The starting design is a 66-residue minibinder with three helices, the second of which lies along its target, a DUF2141 domain-containing protein from Pseudoalteromonas.

Target sequence: MTKHLTRTTALACILAALSTSAMAQDLTITFSGLAHHSGTLKLVGYDSPASFTQQQAWRVAEQHVSGTKPELILRDIEPGQYSFMVYQDLNNDGRLNRNRFGLPTEPYGFSNNATLTGAPQFPQLAVQVTQQNESLEIRLR

Starting binder: QFFFEFLEYYLRHNKDISPAELARAKRAMDAFWDNMERALDRAADRGRLEESEEDRERYRRERRRQ

Structure prediction before any mutation:
Amino acid sequence: MTKHLTRTTALACILAALSTSAMAQDLTITFSGLAHHSGTLKLVGYDSPASFTQQQAWRVAEQHVSGTKPELILRDIEPGQYSFMVYQDLNNDGRLNRNRFGLPTEPYGFSNNATLTGAPQFPQLAVQVTQQNESLEIRLR
Amino acid sequence: QFFFEFLEYYLRHNKDISPAELARAKRAMDAFWDNMERALDRAADRGRLEESEEDRERYRRERRRQ
């Protein structure tokens, strides 16, 4: 008789787990300023200043460009600060092609649409992901 | 210290920069992009750790919806 209390406890645990899952959300990343409607967008995301400094990608995503408004959806993102860098690999060689001065010859962009006078740092690129801002835009240049 | 905007300004406006400043800017820019490319390569080599098959299928379904 008293041994049936475990069923009630298990139900409460299930409800708690569902509540936790409802906090993670998908992040939609849109891209603008595309002068080229071909190639592959290659994106690297970082979830902390440390991961950025150590170049330890949190997530990597690719999106073939076949239209004027490509999108990437990163799934199950917890609220927090994130940074993203993207380039458009026009010739699909896996590299960001550059001229002899090191300036990219393929389009690129950063989250927060940062204008950089030096090497990028996580705080310059950081965007806040919350339940109220589940999308962001990165301008390609 | 001003490698992205400084170099674009130089190329656009044909302003002189010292050879040392140009070399420093180029080294920093190359290092930055090389690190990003390596991060992409490492993530591709470990692709199973970043995306589950379940997440891939959910992603495909959502892109096919109207």

The binder's Phe32, Trp33, Met36 and Leu40 cover a surface that includes the target's Val44, Met85, Tyr87 and Phe110, while its Asp34 and Glu37 pair with target Arg98. Its N-terminal residues mostly meet target loops. Every structure and outcome here is computed, and none comes from an experiment.

## Candidate 1

What does Met36Gln do in the second helix? It comes out far ahead in the prediction and becomes the running best. Methionine lies against target Val44, Met85, Val86 and Tyr87. Glutamine keeps the Met85 contact and hydrogen-bonds to target Tyr46 and Gln55, suggesting that this partly hydrophobic site has polar groups worth satisfying.

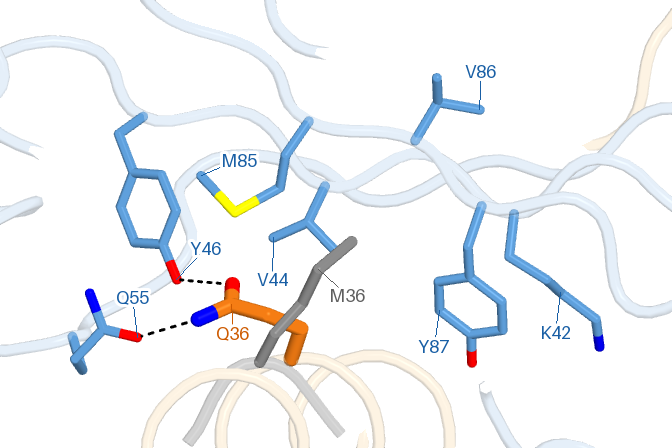
Met36Gln near target Tyr46, Gln55 and Met85, with the old side chain gray, the new one orange and target residues blue. Each close-up shows one of several predicted models, with close polar atoms joined by dashes; the text counts only contacts that most of the models share.

## Candidate 2

How does Phe4Leu/Lys26Glu/Glu37Gly fare? It is expected to be a much weaker binder, and has no reliable modelled placement. Possible causes include shrinking the side chain against target Phe110, reversing a charge beside target Arg100 and Phe101, and removing a salt bridge to target Arg98.

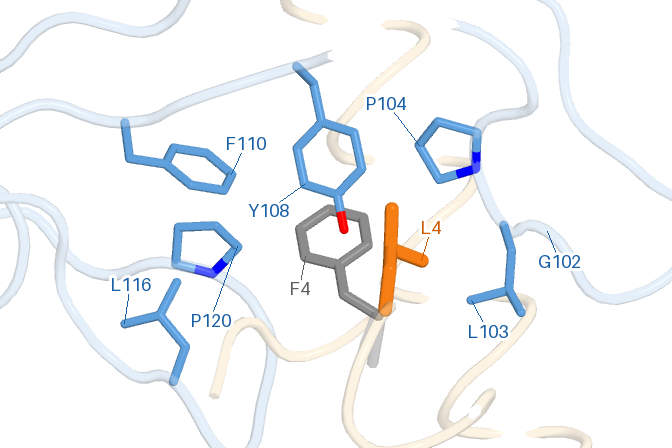
Phe4Leu with target Pro104, Phe110 and Leu116.

## Candidate 3

Where does Asp30Arg/Leu49Ile/Glu50Val land? It comes out behind in the prediction. Binder Ile49 keeps leucine's contacts, but the other changes remove salt bridges to target Arg98 and Arg59, which probably favor acidic partners.

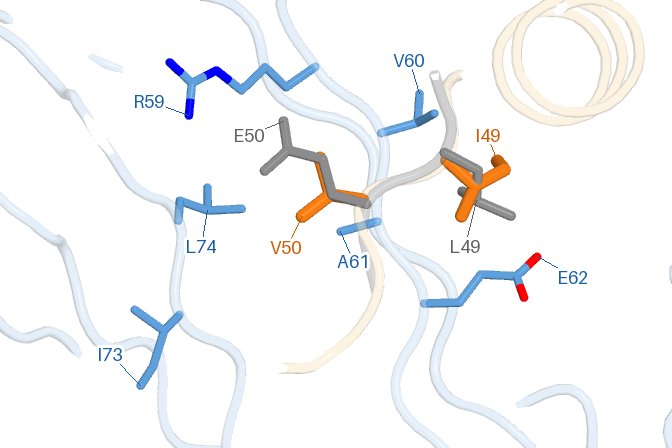
Leu49Ile/Glu50Val along target Arg59 to Glu62.

## Candidate 4

What follows from Glu5Leu/Phe32Leu/Glu54Lys? A much weaker binder is expected. The pose shifts, and the salt bridge to target Arg141 disappears along with hydrogen bonds to target Gln63 and Ser66. Binder Leu32 also misses target Phe110, which the larger ring reaches. No single change can be blamed.

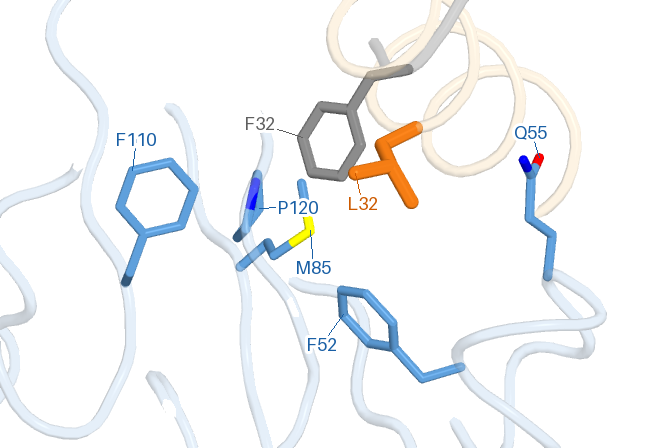
Phe32Leu among target Phe52, Met85, Phe110 and Pro120.

## Candidate 5

How does Leu11Lys/Trp33Tyr/Asp55Phe compare? In the prediction it falls behind the running best. Binder Tyr33 trades target Tyr87 and Tyr108 for Met85 and Pro104. Binder position 11 lets go of target Phe101, and position 55 of target Gln63 and His64, so the cost may be spread over all three helices.

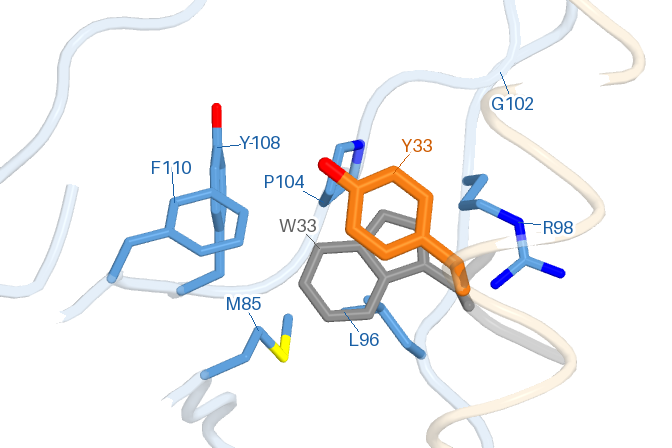
Trp33Tyr with target Leu96, Arg98, Tyr108 and Phe110.

## Candidate 6

What is the effect of Glu5Trp/Leu49Asn/Glu51Thr? This is expected to be a weaker binder. Tryptophan reaches target Phe110 and Leu116 but gives up the salt bridge to target Arg141. In the binder's loop, polar Asn49 loses leucine's hold on the target strand from Val60 to Glu62.

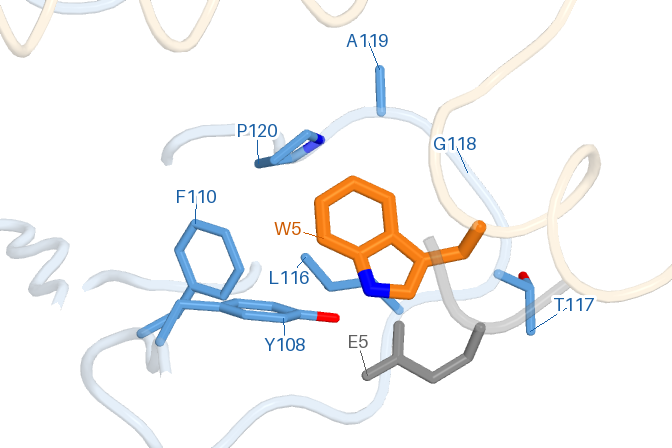
Glu5Trp beside target Phe110 and Leu116 to Gly118.

## Candidate 7

What does Leu40Met do? The prediction is about level, and leucine stays. Methionine still meets target Lys42, Val44 and Val60, though not Tyr87, so another sizeable hydrophobic side chain seems acceptable.

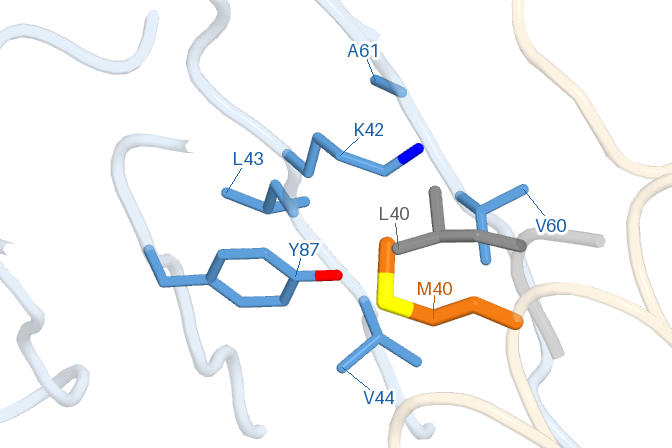
Leu40Met with target Lys42, Val44, Val60 and Tyr87.

## Candidate 8

How does Phe3His/Phe4Tyr/Leu49His turn out? It comes out behind in the prediction. In a shifted pose, binder His3 leaves the target loop from Thr117 to Pro120 and binder His49 leaves the target strand, although binder Tyr4 still meets target Phe110. Lost hydrophobic contact is a plausible cause.

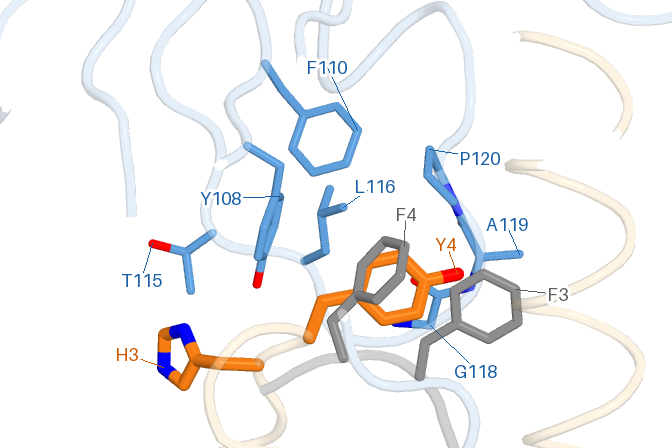
Phe3His/Phe4Tyr near target Tyr108, Phe110 and Leu116.

## Candidate 9

Where does Met29Ser/Asn35Ala/Glu51Met stand? Predicted binding is about the same, and the changes are not kept. Serine gives up target Leu103 but hydrogen-bonds to the backbone of target Gly102, perhaps an even trade. Alanine still touches target Gln55, and binder Met51 only grazes target Glu62.

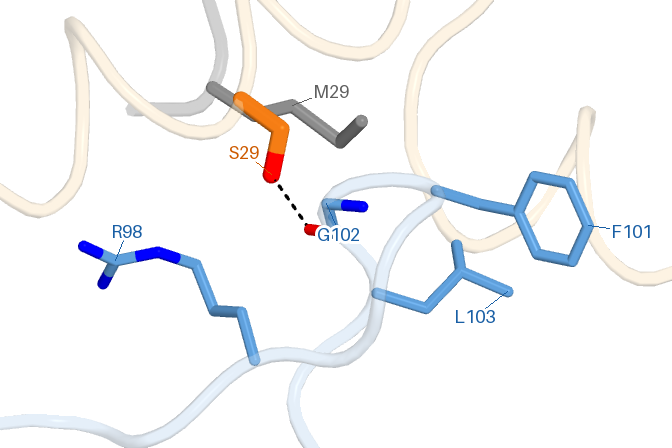
Met29Ser beside target Gly102 and Leu103.

## Candidate 10

What happens with Trp33His? It falls far behind in the prediction, with no dependable pose. Tryptophan spans target Tyr87, Leu96, Arg98, Tyr108 and Phe110, a pocket that the smaller, more polar histidine probably cannot fill.

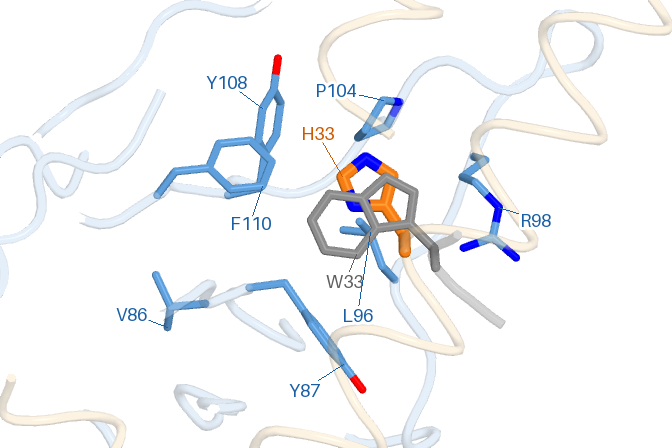
Trp33His laid onto the running best's pose, among target Tyr87, Leu96, Tyr108 and Phe110.

## Candidate 11

How does Ser52Leu fare in the binder's loop? It roughly ties in the prediction and is set aside. Serine's hydrogen bonds to target Glu62 and Gln63 vanish, as do some contacts of binder Leu49. The contacts do not explain why this costs so little.

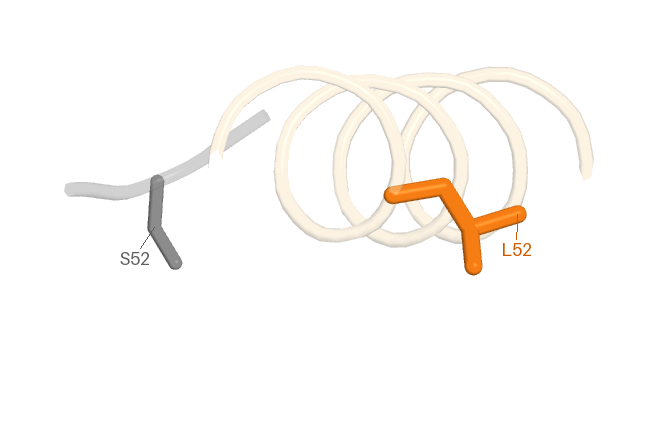
Ser52Leu with the old binder laid onto the new pose and no target residue near enough to draw.

## Candidate 12

What comes of Leu40Val/Glu50Asp/Arg58Lys? A weaker binder is expected. Valine loses target Val44 and Tyr87, and lysine loses target His64. Aspartate keeps the salt bridge to target Arg59 but drops a backbone hydrogen bond to target Glu62. Each change preserves chemistry while shortening the side chain, so reach may matter.

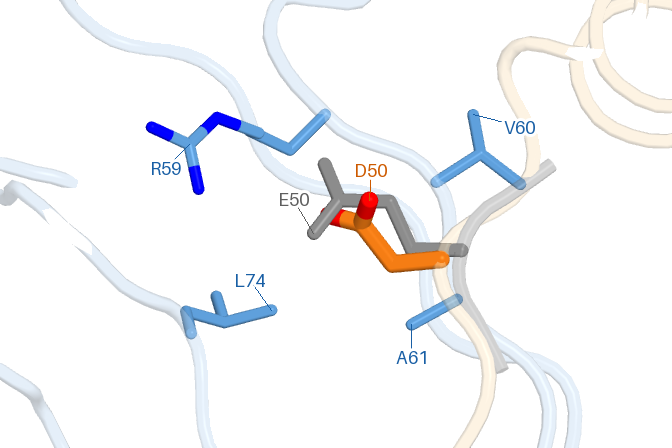
Glu50Asp beside target Arg59, Val60 and Ala61.

## Candidate 13

How does Gln36Tyr/Asp41Tyr/Ala43Phe compare? It comes out far behind in the prediction, and its placement is uncertain. The changes remove the amide that bonds to target Tyr46 and Gln55 and the acid that pairs with target Arg95. Three new rings may also crowd the interface.

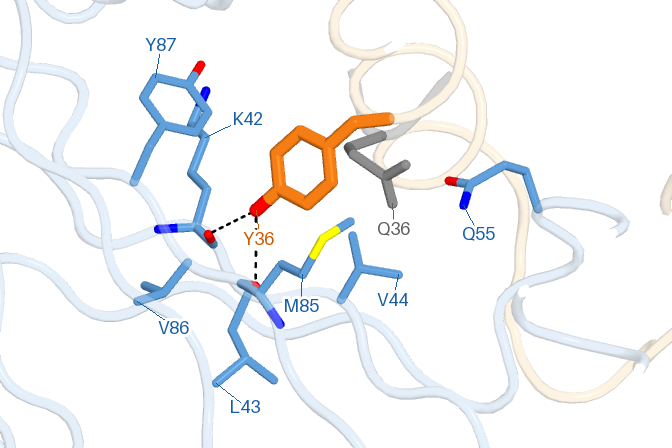
Gln36Tyr among target Val44, Gln55, Met85 and Tyr87.

## Candidate 14

What does Phe4Trp/Glu37Leu/Arg58Lys do? It is expected to be a much weaker binder, and no trustworthy pose emerges. As in candidate 2, binder Phe4 and Glu37 change together, so an altered fit against target Phe110 cannot be separated from losing the salt bridge to target Arg98, or from the third change.

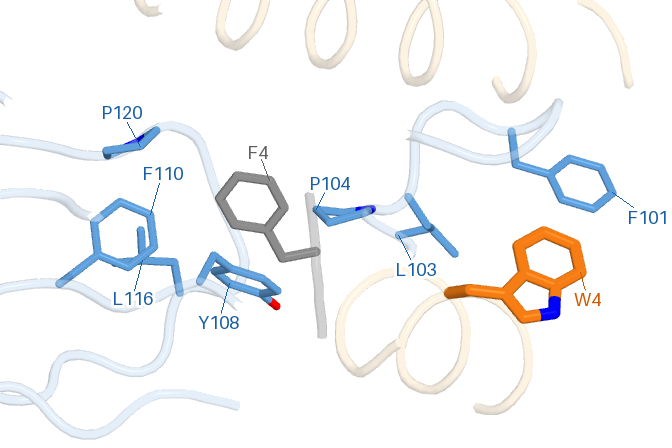
Phe4Trp laid onto the running best's pose, near target Pro104, Phe110 and Leu116.

## Candidate 15

Where does Phe6Glu/Arg48Glu/Glu51Met land? It is expected to be a stronger binder and becomes the running best. Binder position 6 still touches target Thr117, and position 48 still only brushes target Val60. Methionine removes a like charge near target Glu62, which may help, but the same change is part of candidate 9, which gains nothing. The contacts leave the cause unsettled.

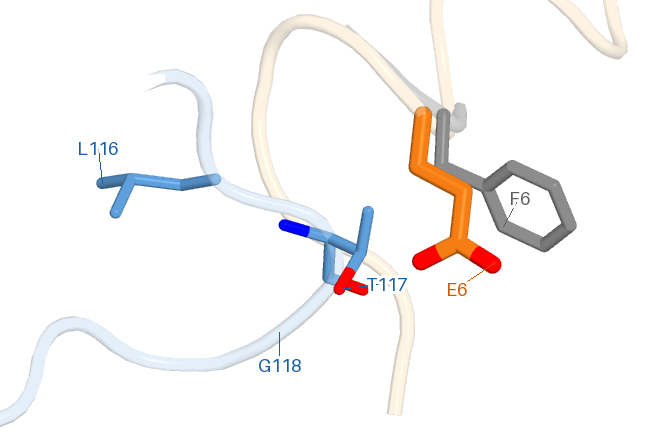
Phe6Glu beside target Leu116, Thr117 and Gly118.

## Candidate 16

How does Leu40Lys turn out? The prediction puts it behind the new running best. Lysine gains a salt bridge to target Glu62 and loses target Tyr87. Methionine loses that contact harmlessly, so the likelier problem is a positive charge beside the target's Val44, Val60 and Lys42.

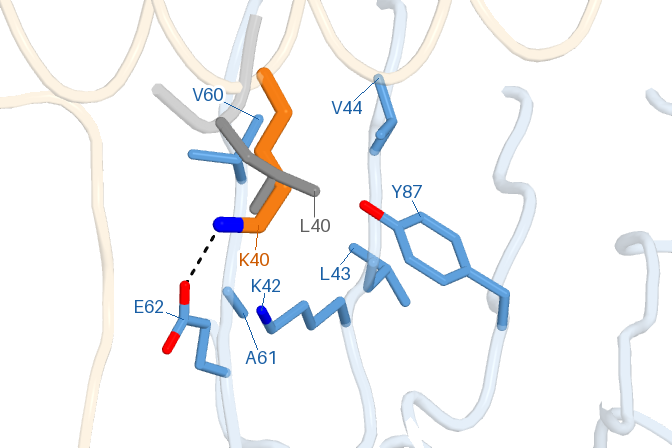
Leu40Lys with target Lys42, Val44, Val60 and Glu62.

## Candidate 17

What does Leu49Ile do alone? Expected binding is about unchanged, and leucine stays. Both isomers cover target Val60 to Glu62, which suggests that candidate 3 suffers from its other changes.

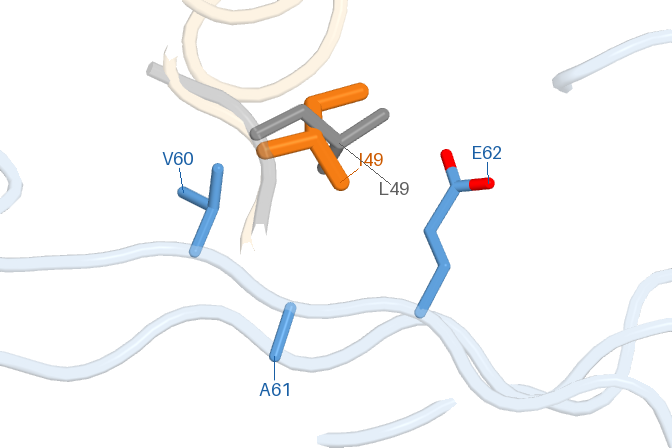
Leu49Ile against target Val60, Ala61 and Glu62.

## Candidate 18

What is the effect of Asn35Glu? It comes out about even in the prediction and is not kept. Either side chain rests against target Gln55, as alanine does, so this position appears tolerant.

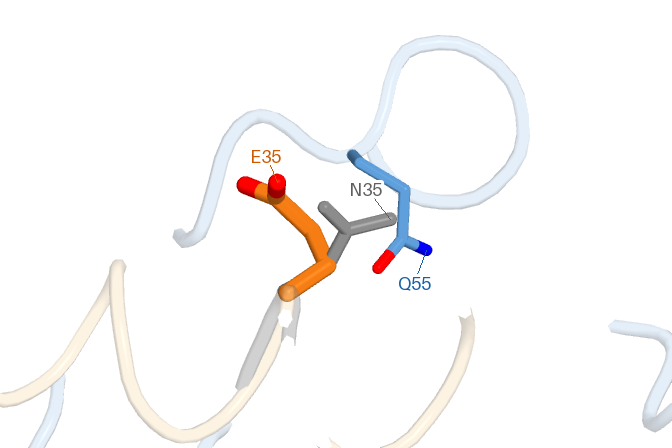
Asn35Glu beside target Gln55.

## The overall best

Candidate 15, carrying Phe6Glu/Met36Gln/Arg48Glu/Glu51Met relative to the start, is the best design. It comes out far ahead of the start in the prediction, with a confidently modelled interface.

Its sequence: QFFFEELEYYLRHNKDISPAELARAKRAMDAFWDNQERALDRAADRGELEMSEEDRERYRRERRRQ

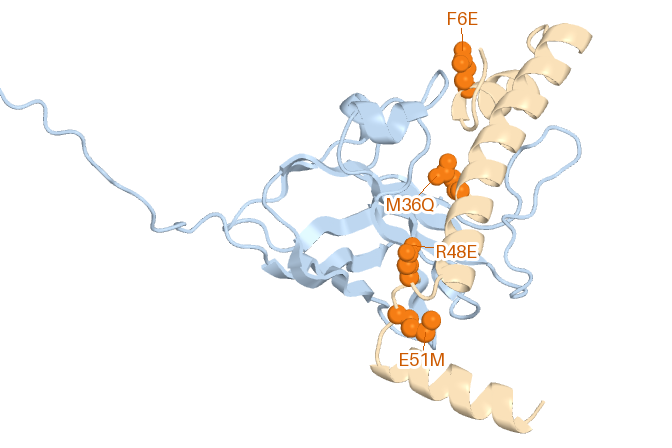
The whole complex, with the target pale blue, the binder pale orange and side chains that differ from the start as orange spheres.

## What this target wants

The predictions favor a second helix with tryptophan at 33 to fill the target's aromatic pocket, glutamine at 36 to bond with target Tyr46 and Gln55, and leucine or methionine at 40. Single changes support each of these.

Combined changes suggest, less firmly, keeping phenylalanine at binder positions 3, 4 and 32, an aliphatic residue at 49, and acids at 5, 30, 37 and 50 facing the target's arginines. Binder positions 29, 35 and 52 tolerate the replacements tried.

The predictions disfavor histidine at 33 and lysine at 40, as well as combinations that strip away those acids or add bulky rings at 36, 41 and 43.